# Side-chain edits at the interface of a helicase-directed minibinder

The binder covered a largely helical surface of a helicase, where nonpolar side chains lay among glutamines and asparagines.

Target sequence, possibly a single domain: MKFRFLLWAMGLLMAKASRNNPAFQQQLQDKDLVFQMQTLDGKVARHFIVSGQRISSKGGLHPQPAFAIAFKDAAYGFATLQAGNKQLAFMQGIQDKSIQIKGNPALVIWFQGLMKYLKPKKKA

Starting binder: NNLSPRQRRQRRELRRALRQFEKDGIENFMELFAERLRRRGGPGEGAAEEFRREYRRMMELFERFKRYLLRQV

Computed backbone of the complex, before any changes:
């Protein structure tokens, strides 16, 4: 449940960043693809459509994403995306197969590099 | 066992992505370490050794991760 909500919220944050953050927009300039985040069993899934330097998202599985990131379960996926050092969490999870990737691994690395643009701004 | 031209291109693309990933990770490490020192009121005794030990450990993690992914392509 919490993981499904987090994926929905990430979709909103990416869409907002794609409209309002020039550094984020630059990361999208050469991208025209669909990617997916899910649990291994597919019970929680969301796909993200990148086109025209914009991102939108939709609940559920897409038939042919360019890459997919699958977490062993929803609790693990939630913890990974909320980690203080997300890069470390991704490295460890991919190596121990708690995170499985499908498709082009260079694009998965590109996606991980987007996470820094999704931080809520802190006051003072 | 020689790699095909396609395999060499795929590995080159991944190596390039991993270099940027490592660069970003080093910057993040520097920010997190500096923030830690600020919270505790300054570097204090042993900070240089603390930095070197943690930096070395981080670089070892990057190297293992890079080898893991390159074996997959």
């Amino acid at each position: 449940m919490k993981f499904r909500f987090l994926l929905w919220a990430m979709g909103l944050l990416m869409a907002k960043a794609s409209r309002n953050n020039p550094a984020f927009q630059q990361q999208l300039q050469d991208k025209d693809l669909v990617f997916q985040m899910q649990t291994l069993d597919g019970k929680v899934a969301r796909h993200f459509i990148v086109s025209g330097q914009r991102i939108s998202s939709k609940g559920g599985l897409h038939p042919q994403p360019a890459f997919a990131i699958a977490f062993k379960d929803a609790a693990y996926g939630f913890a990974t995306l909320q980690a203080g050092n997300k890069q470390l969490a991704f490295m460890q999870g991919i190596q121990d197969k708690s995170i499985q990737i499908k498709g082009n691994p260079a694009l998965v690395i590109w996606f991980q590099g987007l996470m820094k643009y999704l931080k809520p701004k802190k006051k003072a | 066992n020689n790699l095909s031209p396609r395999q060499r291109r795929q590995r080159r693309e991944l190596r390039r992505a991993l270099r940027q990933f490592e660069k970003d990770g080093i910057e993040n490490f520097m920010e997190l370490f500096a923030e830690r020192l600020r919270r505790r009121g300054g570097p204090g005794e042993g900070a240089a050794e603390e930095f070197r030990r943690e930096y070395r450990r981080m670089m070892e993690l990057f190297e293992r991760f890079k080898r893991y992914l390159l074996r997959q392509v």

The first helix of this 73-residue minibinder ran across target Pro105, Ala106 and Ile109 toward Gln87 and Lys116. Its second helix lay against target Met91, Ile94 and Gln95. All structures and outcomes came from computational prediction, and none from experiment. Each variant was built on and compared with the baseline, the best design up to that point.

## Variant 1

Binder Gly25, which grazed target Gln87, was changed to Arg. The edit was predicted to be very harmful to binding. Arg25 packed against Gln87, but binder Phe21 lost its backbone hydrogen bond to that residue. A long, charged side chain may have suited this site poorly.

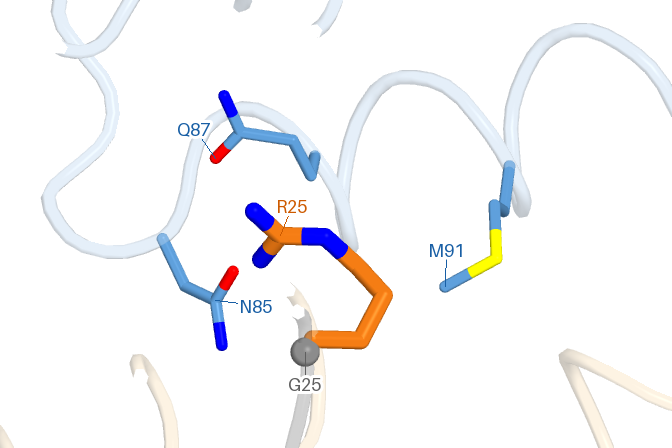
Gly25 to Arg near target Asn85, Gln87 and Met91, with the old residue gray, the new orange and the target's blue. Dashes in these pictures mark polar contacts in a single prediction; the description keeps to bonds found in a majority of the models.

## Variant 2

Binder Phe21, which contacted target Gln87, Met91, Ile109 and Gln112, became Thr. With this edit in place, modelled binding was weaker than the baseline's. Thr21 hydrogen-bonded to Gln87 and still reached Ile109, but not Met91 or Gln112, suggesting that polar bonding could not replace the ring's coverage.

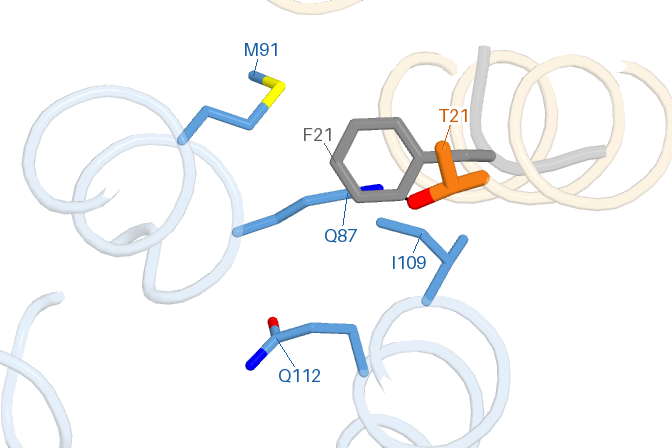
Phe21 to Thr, with target Gln87, Met91, Ile109 and Gln112.

## Variant 3

Binder Arg64, in marginal contact with target Gln95, became Ala. Predicted engagement remained about steady. Ala64 was equally peripheral, so the arginine had probably contributed little. The edit was not retained.

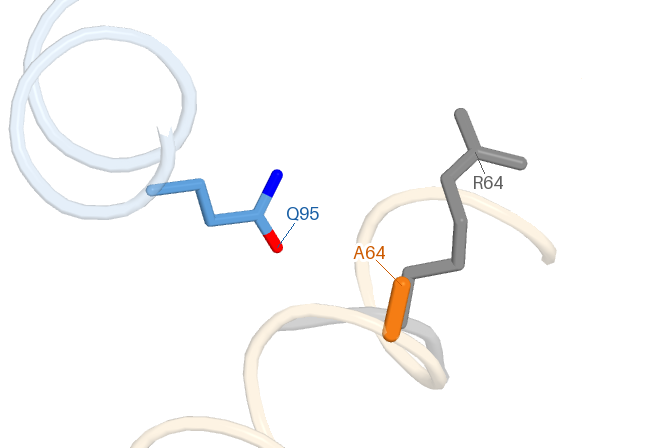
Arg64 to Ala, with target Gln95.

## Variant 4

Binder Ala17 rested on target Ala106 and Ile109. Changing Ala17 to Phe yielded a tighter predicted binder, which became the baseline. The ring kept both contacts and reached target Trp110, plausibly burying more nonpolar surface. Elsewhere, binder Asn28 gained a hydrogen bond to target Gln87 as binder Phe21 lost its own.

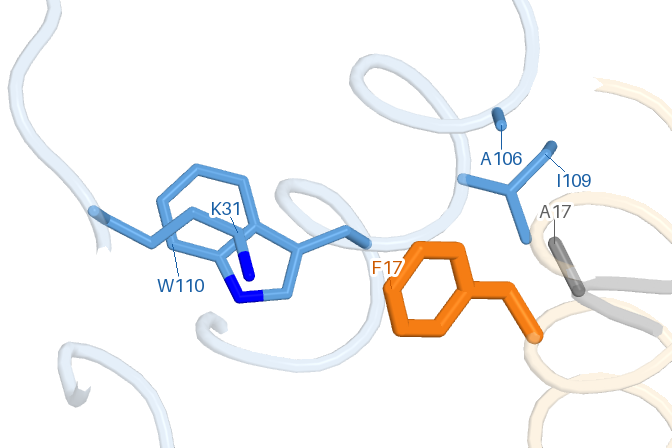
Ala17 to Phe, with target Ala106, Ile109 and Trp110.

## Variant 5

Binder Leu18, which lay against target Ile109, became Val. As a result, much predicted affinity was lost, and the binder could not be placed reliably. Shorter and branched near the backbone, valine may have compromised both packing and helix stability.

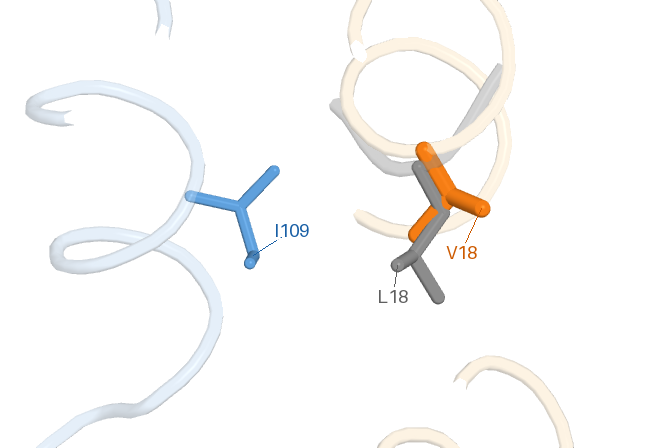
Leu18 to Val, with target Ile109.

## Variant 6

The binder edits were Asp24 to Glu, Phe29 to His and Phe65 to Tyr. Asp24 had formed a salt bridge with target Lys116, Phe29 had brushed Asn85, and Phe65 had contacted Met91, Ile94, Gln95 and Ile109. The combination was computed to be very harmful to binding. No dependable binding arrangement emerged, and no single edit could be blamed.

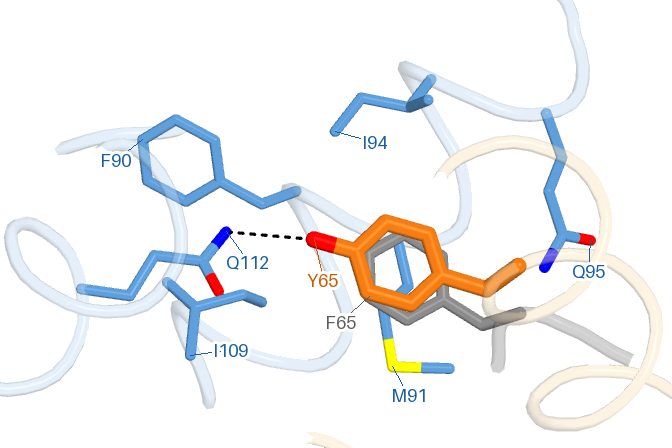
Phe65 to Tyr, with target Met91, Ile94, Gln95 and Ile109.

## Variant 7

This variant combined Phe17 to Leu, Gly25 to Ser and Leu69 to Trp. Binder Phe17 had covered target Ala106, Ile109 and Trp110, Gly25 had grazed Asn85 and Gln87, and Leu69 had met Ile109. With these edits, predicted binding was weaker. Leu17 kept the same partners, Ser25 packed against target Gln87, and Trp69 added target Ile101, Pro105 and Val108. Losses elsewhere, including binder Tyr68's hydrogen bond to target Lys97, may have outweighed these additions.

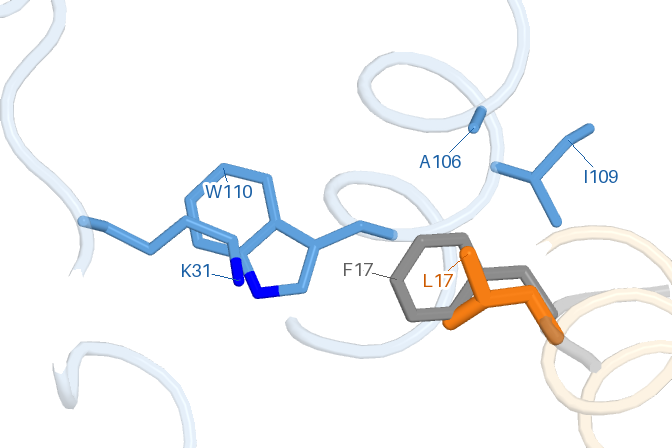
Phe17 to Leu, with target Ala106, Ile109 and Trp110.

## Variant 8

Phe17 to Ile, Arg64 to Ser and Phe65 to Glu replaced two binder rings that shared target Ile109 and an arginine bordering target Gln95. Predicted engagement faded sharply, leaving no trustworthy model of the complex. Placing a charge beside target Met91 and Ile94 was a plausible cause, although it was not tested alone.

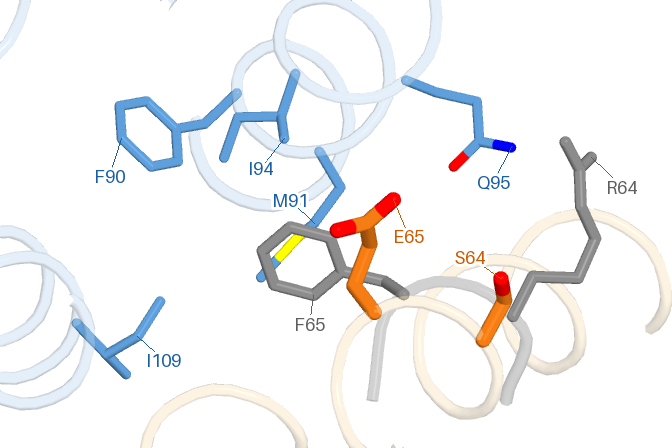
Phe65 to Glu and Arg64 to Ser, with target Met91, Ile94 and Gln95.

## Variant 9

The edits were Phe17 to Ala, Gln20 to Glu and Phe21 to Tyr. Binder Phe17 had reached target Trp110, Gln20 had skimmed Lys116, and Phe21 had spanned Gln87, Met91, Ile109 and Gln112. The result was a binder predicted to be roughly equivalent to the baseline, which was kept. Ala17 retained only target Ile109, and Glu20 had no stable partner. Tyr21 preserved the ring's contacts and regained the backbone hydrogen bond to Gln87, perhaps helping to offset the loss at position 17.

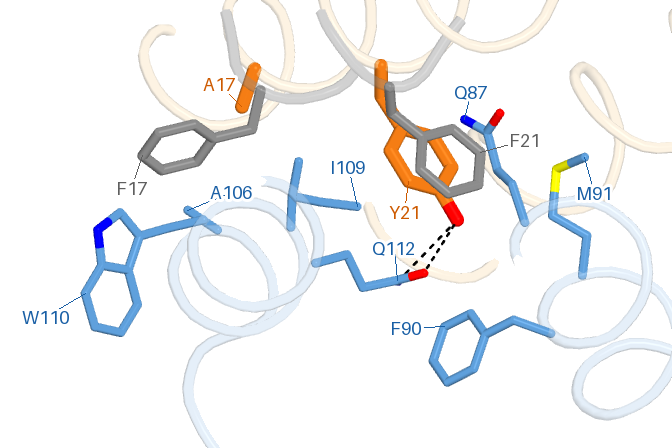
Phe21 to Tyr and Phe17 to Ala, with target Gln87, Met91, Ile109 and Trp110.

## Variant 10

This variant carried Gln10 to Asn, Gly25 to Phe and Phe65 to Asn. Binder Gln10 had bordered target Asn104 and Ala106, Gly25 had grazed Asn85 and Gln87, and Phe65 had contacted Met91, Ile94, Gln95 and Ile109. Predicted affinity was gained, and all three edits entered the baseline. Asn10 stayed peripheral, while Phe25 packed against target Gln87, Leu88 and Met91. Asn65 gave up Ile109 but hydrogen-bonded to the Met91 backbone. Either the added packing or the bond could have helped.

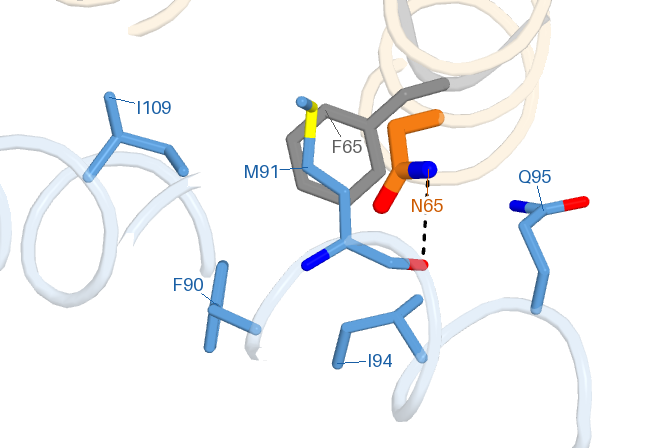
Phe65 to Asn, with target Met91, Ile94, Gln95 and Ile109.

## Variant 11

Binder Asn65, which bonded to the target Met91 backbone and touched Ile94 and Gln95, reverted to Phe. The edit was harmful to modelled binding. The ring contacted target Phe90, Met91, Ile94 and Ile109 but could not supply that hydrogen bond. With Phe25 also present in the binder, the smaller, polar residue apparently fitted better.

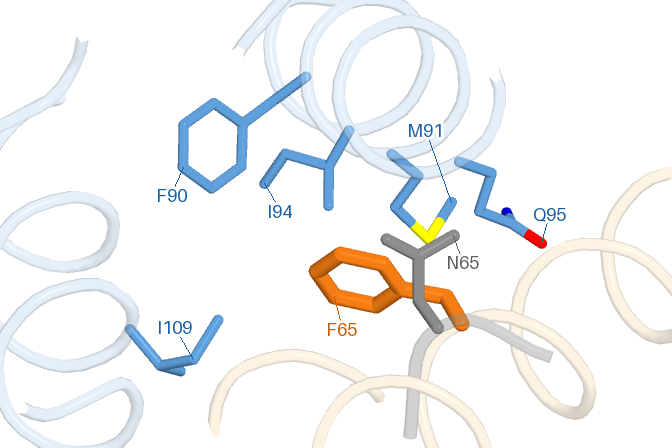
Asn65 to Phe, with target Phe90, Met91, Ile94 and Ile109.

## Variant 12

Binder Leu18, still against target Ile109, became Arg. With this edit, predicted binding was far weaker, and the binder's placement was uncertain. Together with the valine result, this suggested a need for both leucine's shape and its nonpolar character.

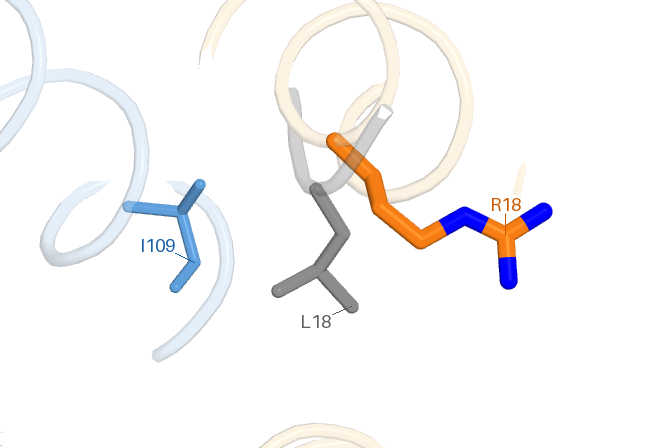
Leu18 to Arg, with target Ile109.

## Variant 13

Binder Leu61, which touched target Met91, Gln92 and Gln95, became Met. Computed engagement faded. Met61 added target Leu88, but binder Phe25 lost target Met91 and binder Asn65 lost target Gln95. The longer side chain may have disturbed its neighbors' packing.

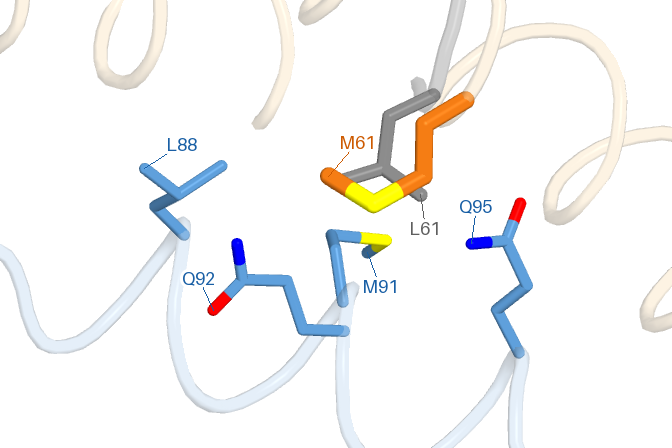
Leu61 to Met, with target Leu88, Met91, Gln92 and Gln95.

## Variant 14

The edits were Arg64 to Leu, Asn65 to Gln and Tyr68 to Ile. Binder Arg64 had skimmed target Gln95, Asn65 had bonded to the Met91 backbone, and Tyr68 had rested on Ile94. Together they yielded a looser predicted binder. All three new residues engaged Gln95, with Gln65 forming a hydrogen bond. This may have been poor compensation for losing the Met91 bond and the ring against Ile94.

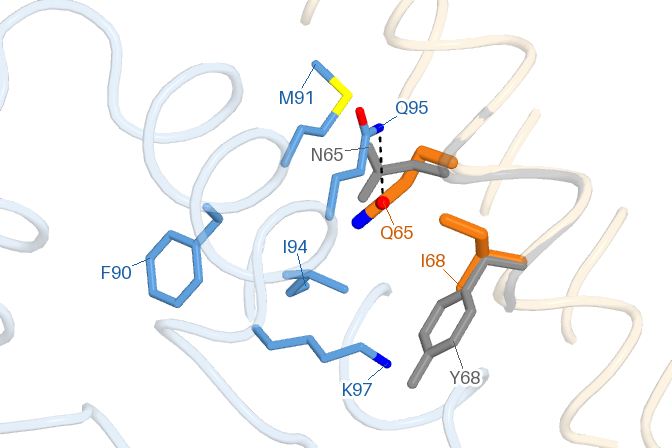
Asn65 to Gln and Tyr68 to Ile, with target Met91, Ile94 and Gln95.

## Variant 15

Leu14 to Glu was combined with Phe62 to Tyr and Arg64 to Val. Binder Leu14 had covered target Pro105, Ala106 and Ile109, Phe62 had met Met91, and Arg64 had bordered Gln95. Much predicted affinity was lost, and no reliable complex was obtained. A carboxylate or hydroxyl facing nonpolar surface may have been responsible.

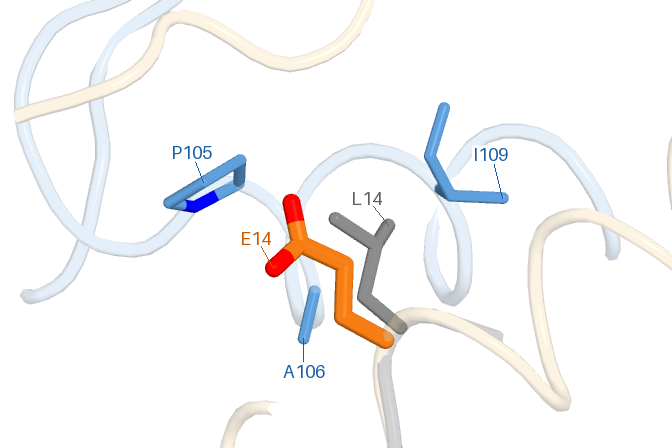
Leu14 to Glu, overlaid on the earlier design's pose, with target Pro105, Ala106 and Ile109.

## Variant 16

The edits were Phe25 to Ala, Asn65 to Phe and Gln72 to Lys. Binder Phe25 had covered target Gln87, Leu88 and Met91, Asn65 had bonded to Met91, and Gln72 had grazed Pro105. The set was beneficial for predicted binding and became the baseline. Ala25 kept Gln87, Phe65 contacted target Phe90, Met91, Ile94 and Ile109, and Lys72 reached target Ile101. Binder Asn28 also regained its hydrogen bond to Gln87.

Because Asn65 to Phe alone had been unfavorable, the difference lay with Ala25, Lys72 or both. One possibility was that rings at positions 25 and 65 had competed for room around target Met91.

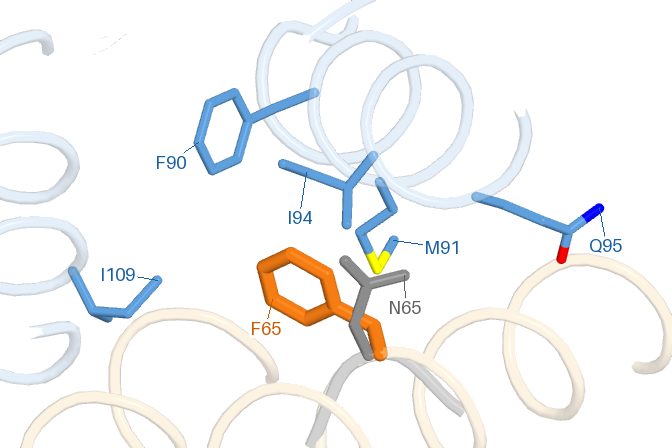
Asn65 to Phe, with target Phe90, Met91, Ile94 and Ile109.

## Variant 17

This variant combined Ala25 to His, Phe29 to Gln and Leu61 to Val. Binder Ala25 had touched target Gln87, Phe29 had brushed Asn85, and Leu61 had contacted Met91, Gln92 and Gln95. Predicted engagement faded sharply. His25 met Met91 and made a backbone hydrogen bond to Gln87, Gln29 bonded to Asn85, and Val61 packed against target Leu88 and Met91. Binder Asn28 and Arg64 lost their hydrogen bonds to the target, but these exchanges did not clearly explain so large a decline.

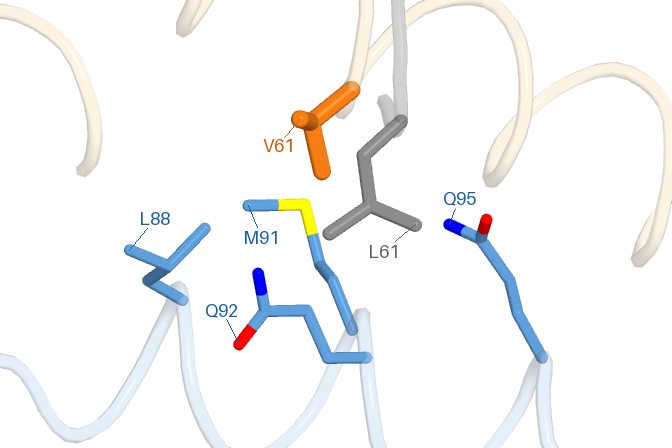
Leu61 to Val, with target Leu88, Met91, Gln92 and Gln95.

## Final design and target preferences

Variant 16 was the best design overall, with predicted binding far better than at the start. Its net edits were Gln10 to Asn, Ala17 to Phe, Gly25 to Ala and Gln72 to Lys.

Final binder: NNLSPRQRRNRRELRRFLRQFEKDAIENFMELFAERLRRRGGPGEGAAEEFRREYRRMMELFERFKRYLLRKV

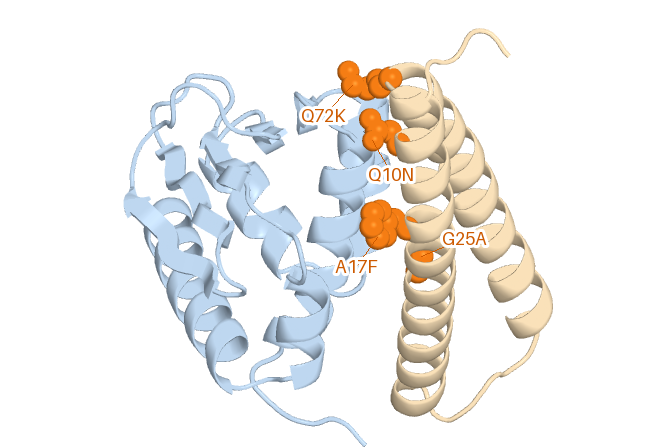
The final complex, with the target pale blue, the binder pale orange and side chains differing from the start as orange spheres.

The predictions favored a nonpolar binder face centered on target Met91 and Ile109. On the binder's first helix, this meant leucines at 14 and 18, Phe17 reaching target Trp110, and an aromatic ring at 21. On the second, Leu61, Phe62, Phe65, Tyr68 and Leu69 supplied the main packing. Binder positions 25 and 65 appeared best chosen together: Asn65 was preferred alongside Phe25, whereas the best design paired Phe65 with Ala25 and Lys72. At the polar rim, binder Asp24 and Asn28 met target Lys116 and Gln87, respectively, while position 64 tolerated alanine.

The predictions disfavored Val or Arg at binder position 18, Thr at 21, Arg at 25 and Met at 61. They also argued against glutamate at 14 or 65, although that evidence came only from combined edits. Added contacts did not reliably improve predicted binding when existing ones were displaced.